User: A lysine on a strand of dynein light chain roadblock sits in the middle of the site this nanobody faces.

The target sequence is MAEVEETLKRIQSQNGVQGIIIVNAEGIPIKTTLDNASTVQYAGLIHQLVMKARSTVRDIDPQNDLTFLRIRSKKNEIMIAPGESEHIRTIS

The starting nanobody is QVQLQESGGGLVQPGGSLRLSCSASGSAANADQFGWYRQALGKQRELVANIKSDGKTTYIDSVKGRFTISRDNAKNMVYLQMNSLKPEDTAVYFCNATRRDSGNENILDWYWGQGTQVTVSS

Modelled complex:
């Protein structure tokens, strides 16, 4: 948890970050800077997307694995680093 | 280390009632807020009801008037009384506790139970 806490402080200090959610391996929130409803909504939706992205990377090359996923939209950007913890950063 | 434990789920007919219980221990017992969430098969987990330390409650619209969240601080218990149950209430129900992180007040720590199944069918 100290390692996660230091990572959160580093990300929180970056300009443009609107929120951070840390999830467990099953995509369930364990730490957040967002309200409860947004946290659950984002975590659930992002978990499904990450699972599909990981599957796709492994289907193309079984020796590979997803390490970073970036989703840029008209209003913001969501950045996801899969692992023991996941986090979402929104840039507006 | 289970810090939240749910009980009281089961099979019930439409229109029936169930009362869910959640026992809180450890860090979860000192939570700023408790809530009940539910997750139906293939759906994302959604808030159902939340209760703050001052006793203020909030509910999603679909359960207002049917569900009541309450807490007993002396026993470290949180309850969800579910009345007038409908098939769409079928889900795994999770107890949740949130607590402001001691090292960084901008972060909320979330604690979850393992869930209890509620099934509403004829």
């Amino acid at each position: 948890m100290a390692e996660v806490e230091e990572t959160l402080k580093r990300i929180q200090s970056q300009n443009g970050v609107q929120g951070i959610i840390i999830v467990n391996a099953e995509g369930i929130p364990i730490k957040t800077t967002l309200d409860n409803a947004s946290t659950v909504q984002y975590a659930g939706l992002i978990h499904q997307l990450v699972m599909k992205a990981r599957s796709t990377v492994r289907d193309i090359d079984p020796q590979n694995d997803l390490t970073f996923l970036r989703i840029r939209s008209k209003k913001n950007e969501i950045m996801i680093a899969p692992g023991e913890s996941e986090h979402i950063r929104t840039i507006s | 280390q289970v810090q939240l434990q749910e009980s009281g789920g089961g099979l019930v007919q439409p229109g029936g009632s169930l009362r869910l219980s959640c026992s809180a221990s450890g860090s979860a017992a000192n939570a700023d807020q408790f809530g009940w969430y539910r997750q139906a098969l293939g759906k994302q987990r959604e808030l159902v009801a939340n209760i703050k330390s001052d006793g203020k409650t909030t509910y999603i619209d679909s359960v207002k008037g049917r569900f009541t969240i309450s807490r007993d601080n002396a026993k470290n218990m949180v309850y969800l009384q579910m009345n007038s149950l409908k098939p769409e209430d079928t889900a795994v129900y999770f107890c949740n506790a949130t607590r402001r992180d001691s090292g960084n007040e901008n972060i909320l720590d979330w604690y979850w139970g393992q869930g209890t199944q509620v099934t509403v069918s004829s």

How do they meet?

Model: The structures and binding outcomes here all come from a prediction model, not from measurement. With each chain numbered sequentially, that lysine is the target's Lys31, which forms salt bridges with the binder's Asp101 and Asp109. In the same CDR3 loop, Leu108 and Trp110 make backbone hydrogen bonds to target Thr32 and Ile30. Each candidate is compared with the template, the best design so far.

User: What do Ile107 to Leu and Asp109 to Met, both in CDR3, do?

Model: They give a poorer predicted binder. Ile107 packs against target Leu8 and Lys31 in the template, but the candidate has no reliable placement. Methionine cannot make Asp109's salt bridge, which may contribute.

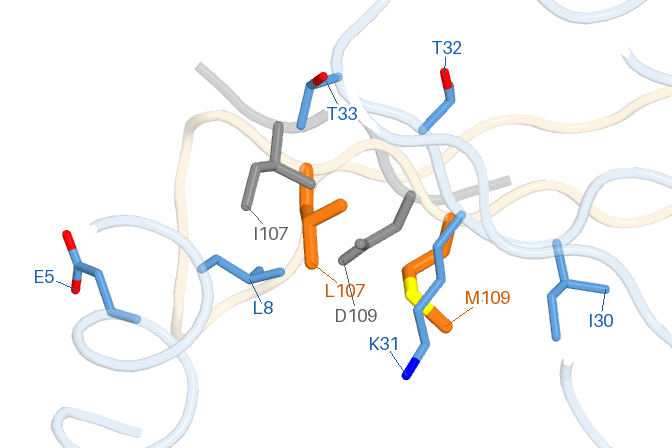
Ile107 to Leu and Asp109 to Met near target Leu8 and Lys31, with old side chains gray, new ones orange and target residues blue. The close-ups each come from a single predicted structure, whose polar contacts are dashed; the text counts only contacts that most of the models share.

User: And Leu108 to Gln with Trp110 to Val?

Model: Predicted binding is about unchanged. Valine keeps the backbone bond but loses tryptophan's reach to target Pro29, Asn36, Thr39 and Val40. New hydrogen bonds may compensate: Gln108 to the target's Leu34 backbone, and binder Tyr37 and Asn96 to target Asn36.

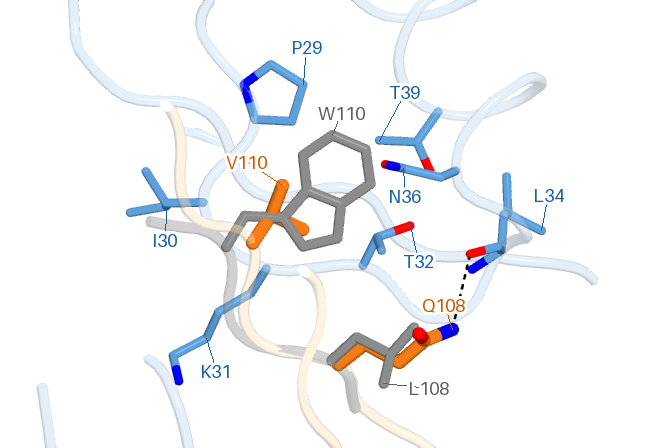
Leu108 to Gln and Trp110 to Val near target Ile30, Thr32 and Leu34.

User: Asn104 to Glu, also in CDR3, with Leu108 to Arg?

Model: This candidate is less likely to bind, by the model. Asn104 only grazes target Lys9 beforehand, and with the two new charges no dependable pose emerges, so contacts cannot explain the loss.

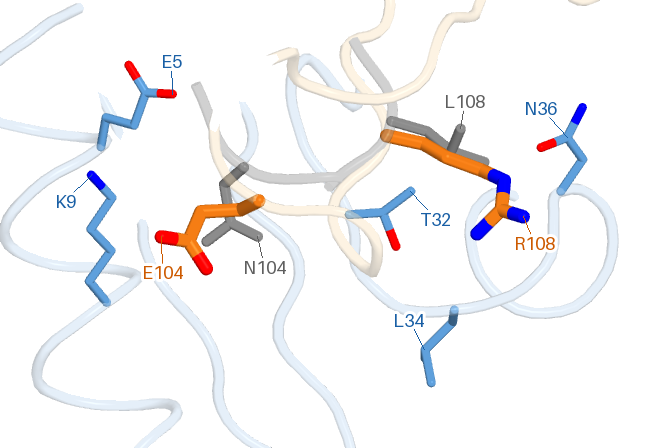
Asn104 to Glu and Leu108 to Arg near target Lys9 and Thr32.

User: Ile107 to His with Leu108 to Gln?

Model: The modelled interaction holds roughly steady. Histidine trades target Leu8 and Lys31 for Thr33. Gln108 keeps the bond to target Thr32, which uses only backbone atoms.

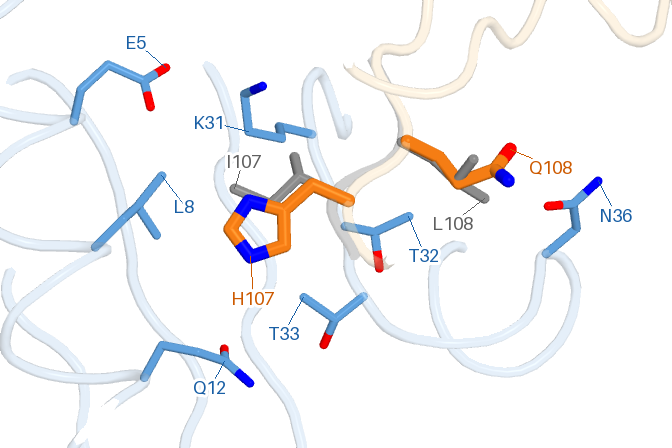
Ile107 to His and Leu108 to Gln near target Leu8, Thr32 and Thr33.

User: Ile107 to Val with Leu108 to Tyr?

Model: This is a better predicted binder and becomes the template. The smaller valine still rests on target Leu8 and Lys31, and tyrosine retains the Thr32 bond, so these contacts leave the gain unexplained.

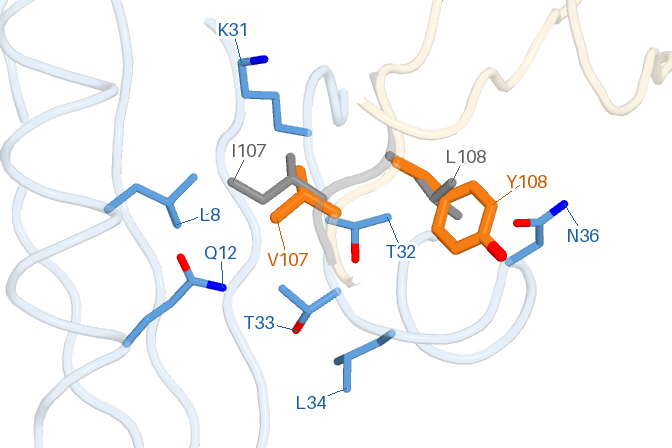
Ile107 to Val and Leu108 to Tyr near target Leu8, Lys31 and Thr32.

User: Asn104 to Tyr with Asn106 to Thr?

Model: The modelled interaction gets weaker. In this template, Asn104 hydrogen-bonds to Gln12 on a target helix; tyrosine instead lies against Lys9 and Gln12. Thr106 takes up a bond to Gln12, but Val107 loses target Leu8.

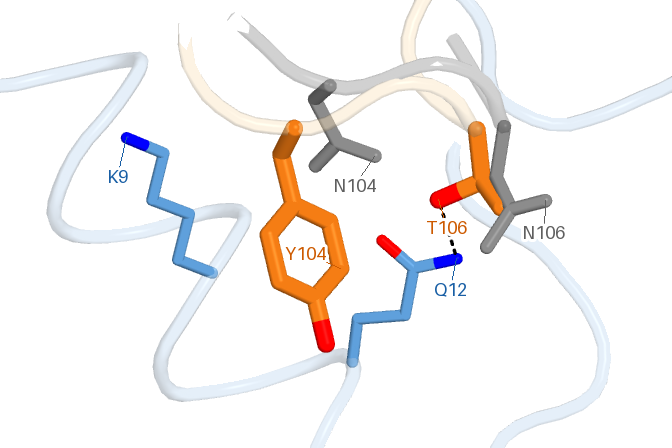
Asn104 to Tyr and Asn106 to Thr near target Lys9 and Gln12.

User: Asn106 to Ile with Tyr108 to Leu?

Model: The result is expected to be a weaker binder. Where asparagine skims the surface, isoleucine packs against target Leu8, Lys9 and Thr33. The pose shifts, Leu108 bonds to target Lys31 rather than Thr32, and Asn104 loses Gln12. The extra hydrophobic contact may come at the cost of the loop's alignment.

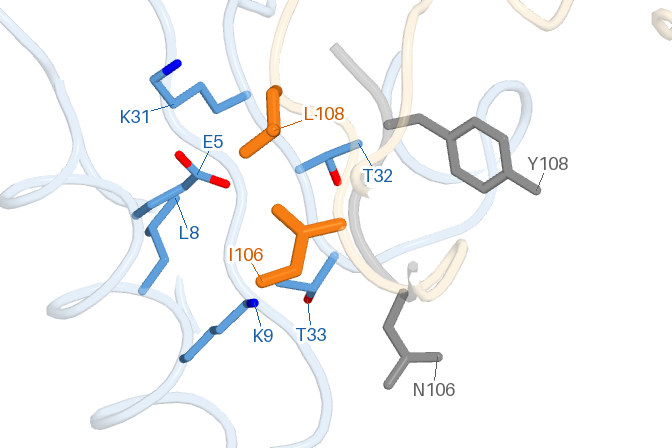
Asn106 to Ile and Tyr108 to Leu near target Leu8, Lys31 and Thr33.

User: What about Gln33 to Thr in CDR1 and Ser53 to Arg in CDR2?

Model: The candidate is about as likely to bind, by the model. Either residue at binder position 33 just brushes target Asn36, and neither at 53 makes lasting contact.

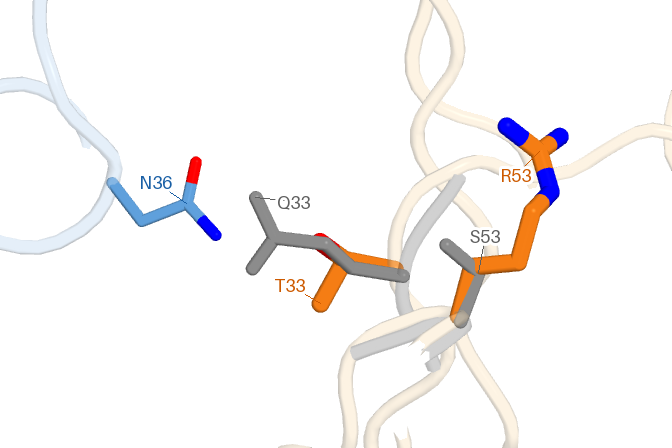
Gln33 to Thr and Ser53 to Arg, with target Asn36.

User: Tyr108 to Asp with Asp109 to Phe?

Model: That is a far poorer predicted binder, and the model finds no convincing arrangement. Phenylalanine cannot pair with target Lys31's charge, and an acid one position earlier apparently does not substitute, perhaps because neighbouring side chains on a strand point opposite ways.

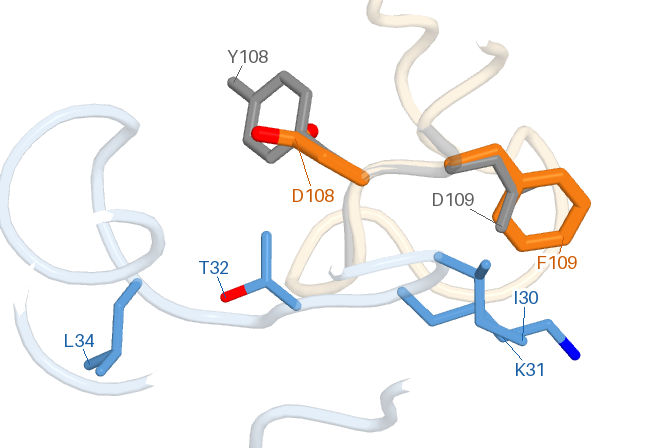
Tyr108 to Asp and Asp109 to Phe near target Lys31 and Thr32.

User: Asp109 to Ile with Trp110 to Thr?

Model: Binding is less likely, by the model. The salt bridge to target Lys31 gives way to simple packing. Threonine keeps target Pro29 and Ile30 but loses the helix bearing Val40, and framework Trp112 loses its bond to Pro29. Valine's earlier tolerance at 110 hints that the lost charge matters.

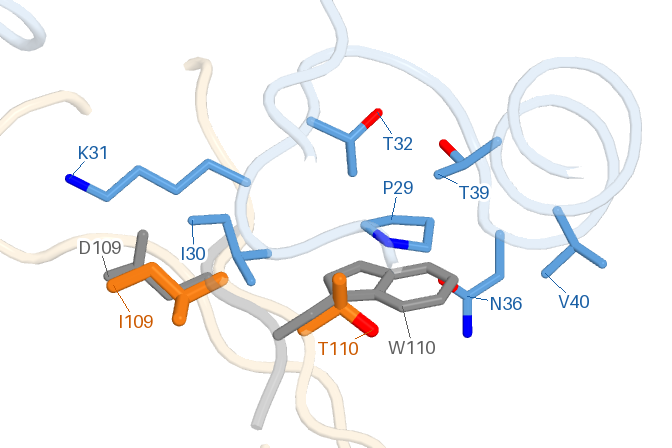
Asp109 to Ile and Trp110 to Thr near target Pro29, Lys31 and Val40.

User: Asp101 to Ser with Asp109 to Gln?

Model: The modelled interaction weakens. Serine replaces an awkward like-charge approach to target Glu5 with a hydrogen bond, and glutamine bonds to the target's Ile30 backbone. Both salt bridges to Lys31 disappear, however, which probably outweighs those gains.

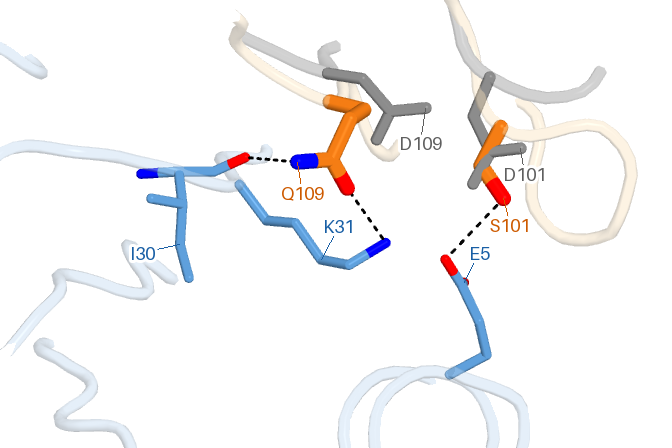
Asp101 to Ser and Asp109 to Gln near target Glu5, Ile30 and Lys31.

User: Asn104 to Ser with Asn106 to Thr?

Model: They make a poorer predicted binder. The shorter serine loses the hydrogen bond to target Gln12, and threonine, like the asparagine it replaces, hardly meets the target.

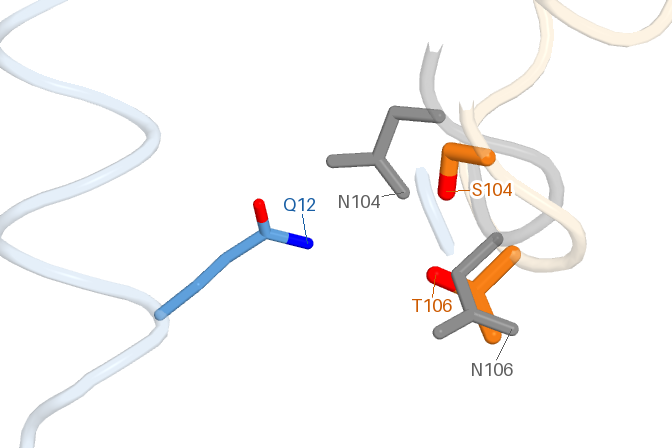
Asn104 to Ser and Asn106 to Thr near target Gln12.

User: Asn106 to Asp with Tyr108 to His?

Model: An equally good binder is predicted, more or less. Position 106 stays at the fringe and histidine preserves the backbone bond to target Thr32. Val107 loses target Leu8 without evident cost.

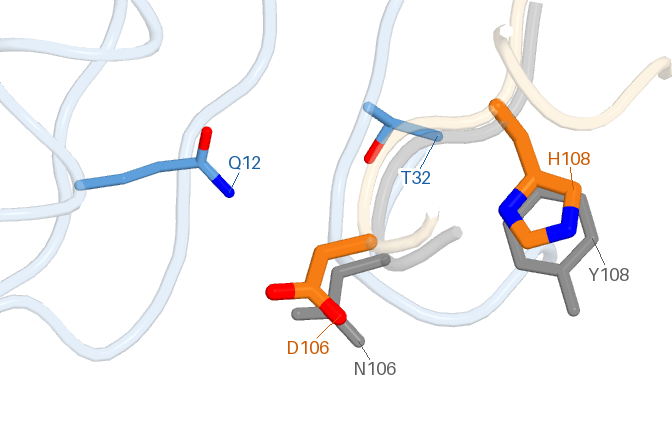
Asn106 to Asp and Tyr108 to His near target Gln12 and Thr32.

User: Asp101 to Asn with Tyr108 to Ser?

Model: The modelled interaction gets stronger, and this becomes the template. Neutral asparagine gives up a salt bridge to target Lys31 but also ends the repulsion with Glu5, while serine keeps the Thr32 bond. With Asp109 still present, that charge relief may help, though neither mutation is tested alone.

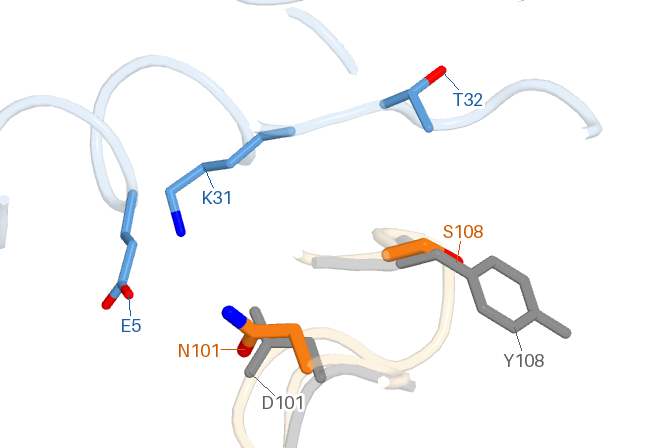
Asp101 to Asn and Tyr108 to Ser near target Glu5, Lys31 and Thr32.

User: Gly103 to Lys with Asn106 to Asp?

Model: The prediction hardly moves. Before and after, position 103 only skirts target Lys9, and 106 only skirts Gln12, Thr32 and Thr33, so the new charges seem too peripheral to matter.

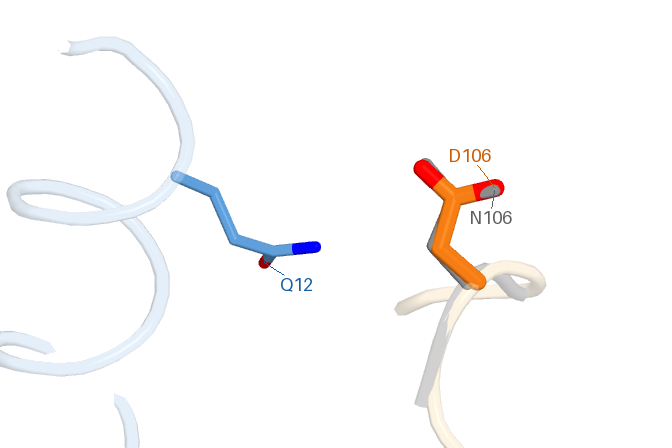
Asn106 to Asp near target Gln12.

User: Val107 to Thr with Ser108 to Asn?

Model: A weaker binder is expected. The contacts with target Leu8 and Thr32 persist and do not account for it. Threonine's hydroxyl may suit the hydrophobic Leu8 less than valine's methyl does.

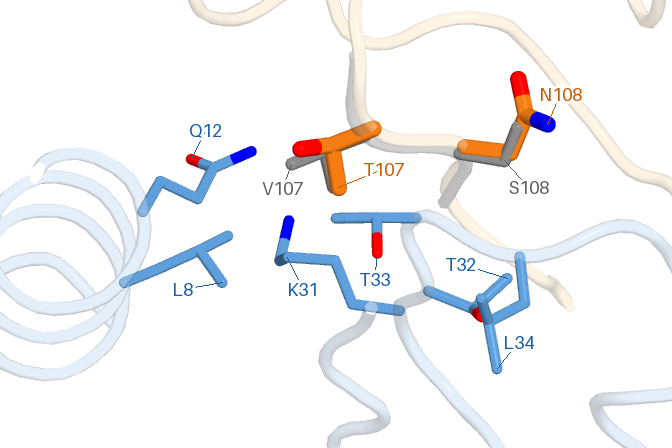
Val107 to Thr and Ser108 to Asn near target Leu8 and Thr32.

User: Thr98 to Ile, early in CDR3, with Ser108 to Tyr?

Model: This candidate is more likely to bind, by the model, and becomes the template. Isoleucine, like threonine, scarcely reaches target Asn36, and tyrosine keeps the Thr32 bond. Binder Gln33 gains a hydrogen bond to Asn36, possibly an indirect effect of either mutation.

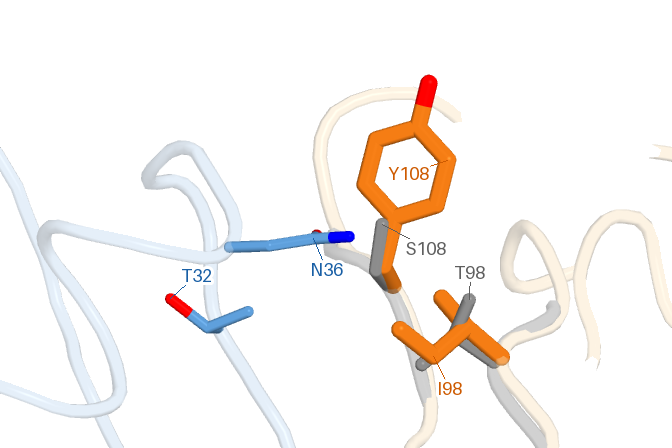
Thr98 to Ile and Ser108 to Tyr near target Thr32 and Asn36.

User: Which design comes out best?

Model: That last one, a far better predicted binder than the start, with a confidently modelled interface. It carries Thr98 to Ile, Asp101 to Asn, Ile107 to Val and Leu108 to Tyr.

Its sequence is QVQLQESGGGLVQPGGSLRLSCSASGSAANADQFGWYRQALGKQRELVANIKSDGKTTYIDSVKGRFTISRDNAKNMVYLQMNSLKPEDTAVYFCNAIRRNSGNENVYDWYWGQGTQVTVSS

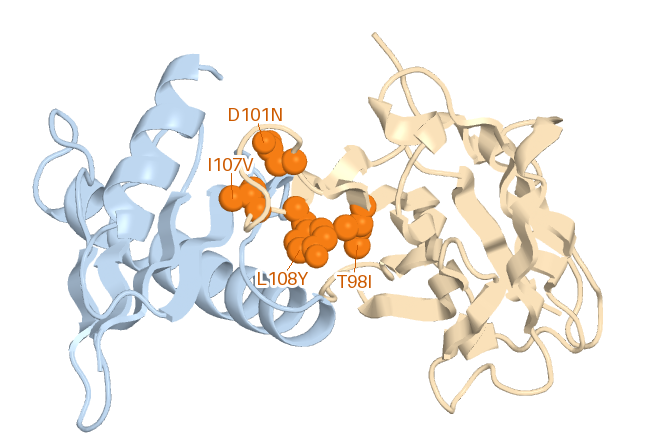
The final complex, with the target pale blue, the binder pale orange and side chains that differ from the start as orange spheres.

User: What does this target want from a binder?

Model: The predictions favor backbone pairing from binder positions 108 and 110 to target Thr32 and Ile30, with Asp109 between them facing Lys31. Every candidate lacking Asp109 fares worse, though each carries a second mutation. Position 101, near target Glu5, can be neutral.

Trp110 covers a broad patch, although valine is tolerated alongside Gln108. Position 108 accepts tyrosine, serine, glutamine or histidine, and valine suits 107. Asn104 and Gln33 offer amides to target Gln12 and Asn36, while framework Tyr37 rests on target Val40, and Arg45 and Trp112 on Ile28.

The predictions argue against replacing Asp109 or Asn104, and, more tentatively, against arginine or aspartate at 108 or a hydrophobic residue at 106.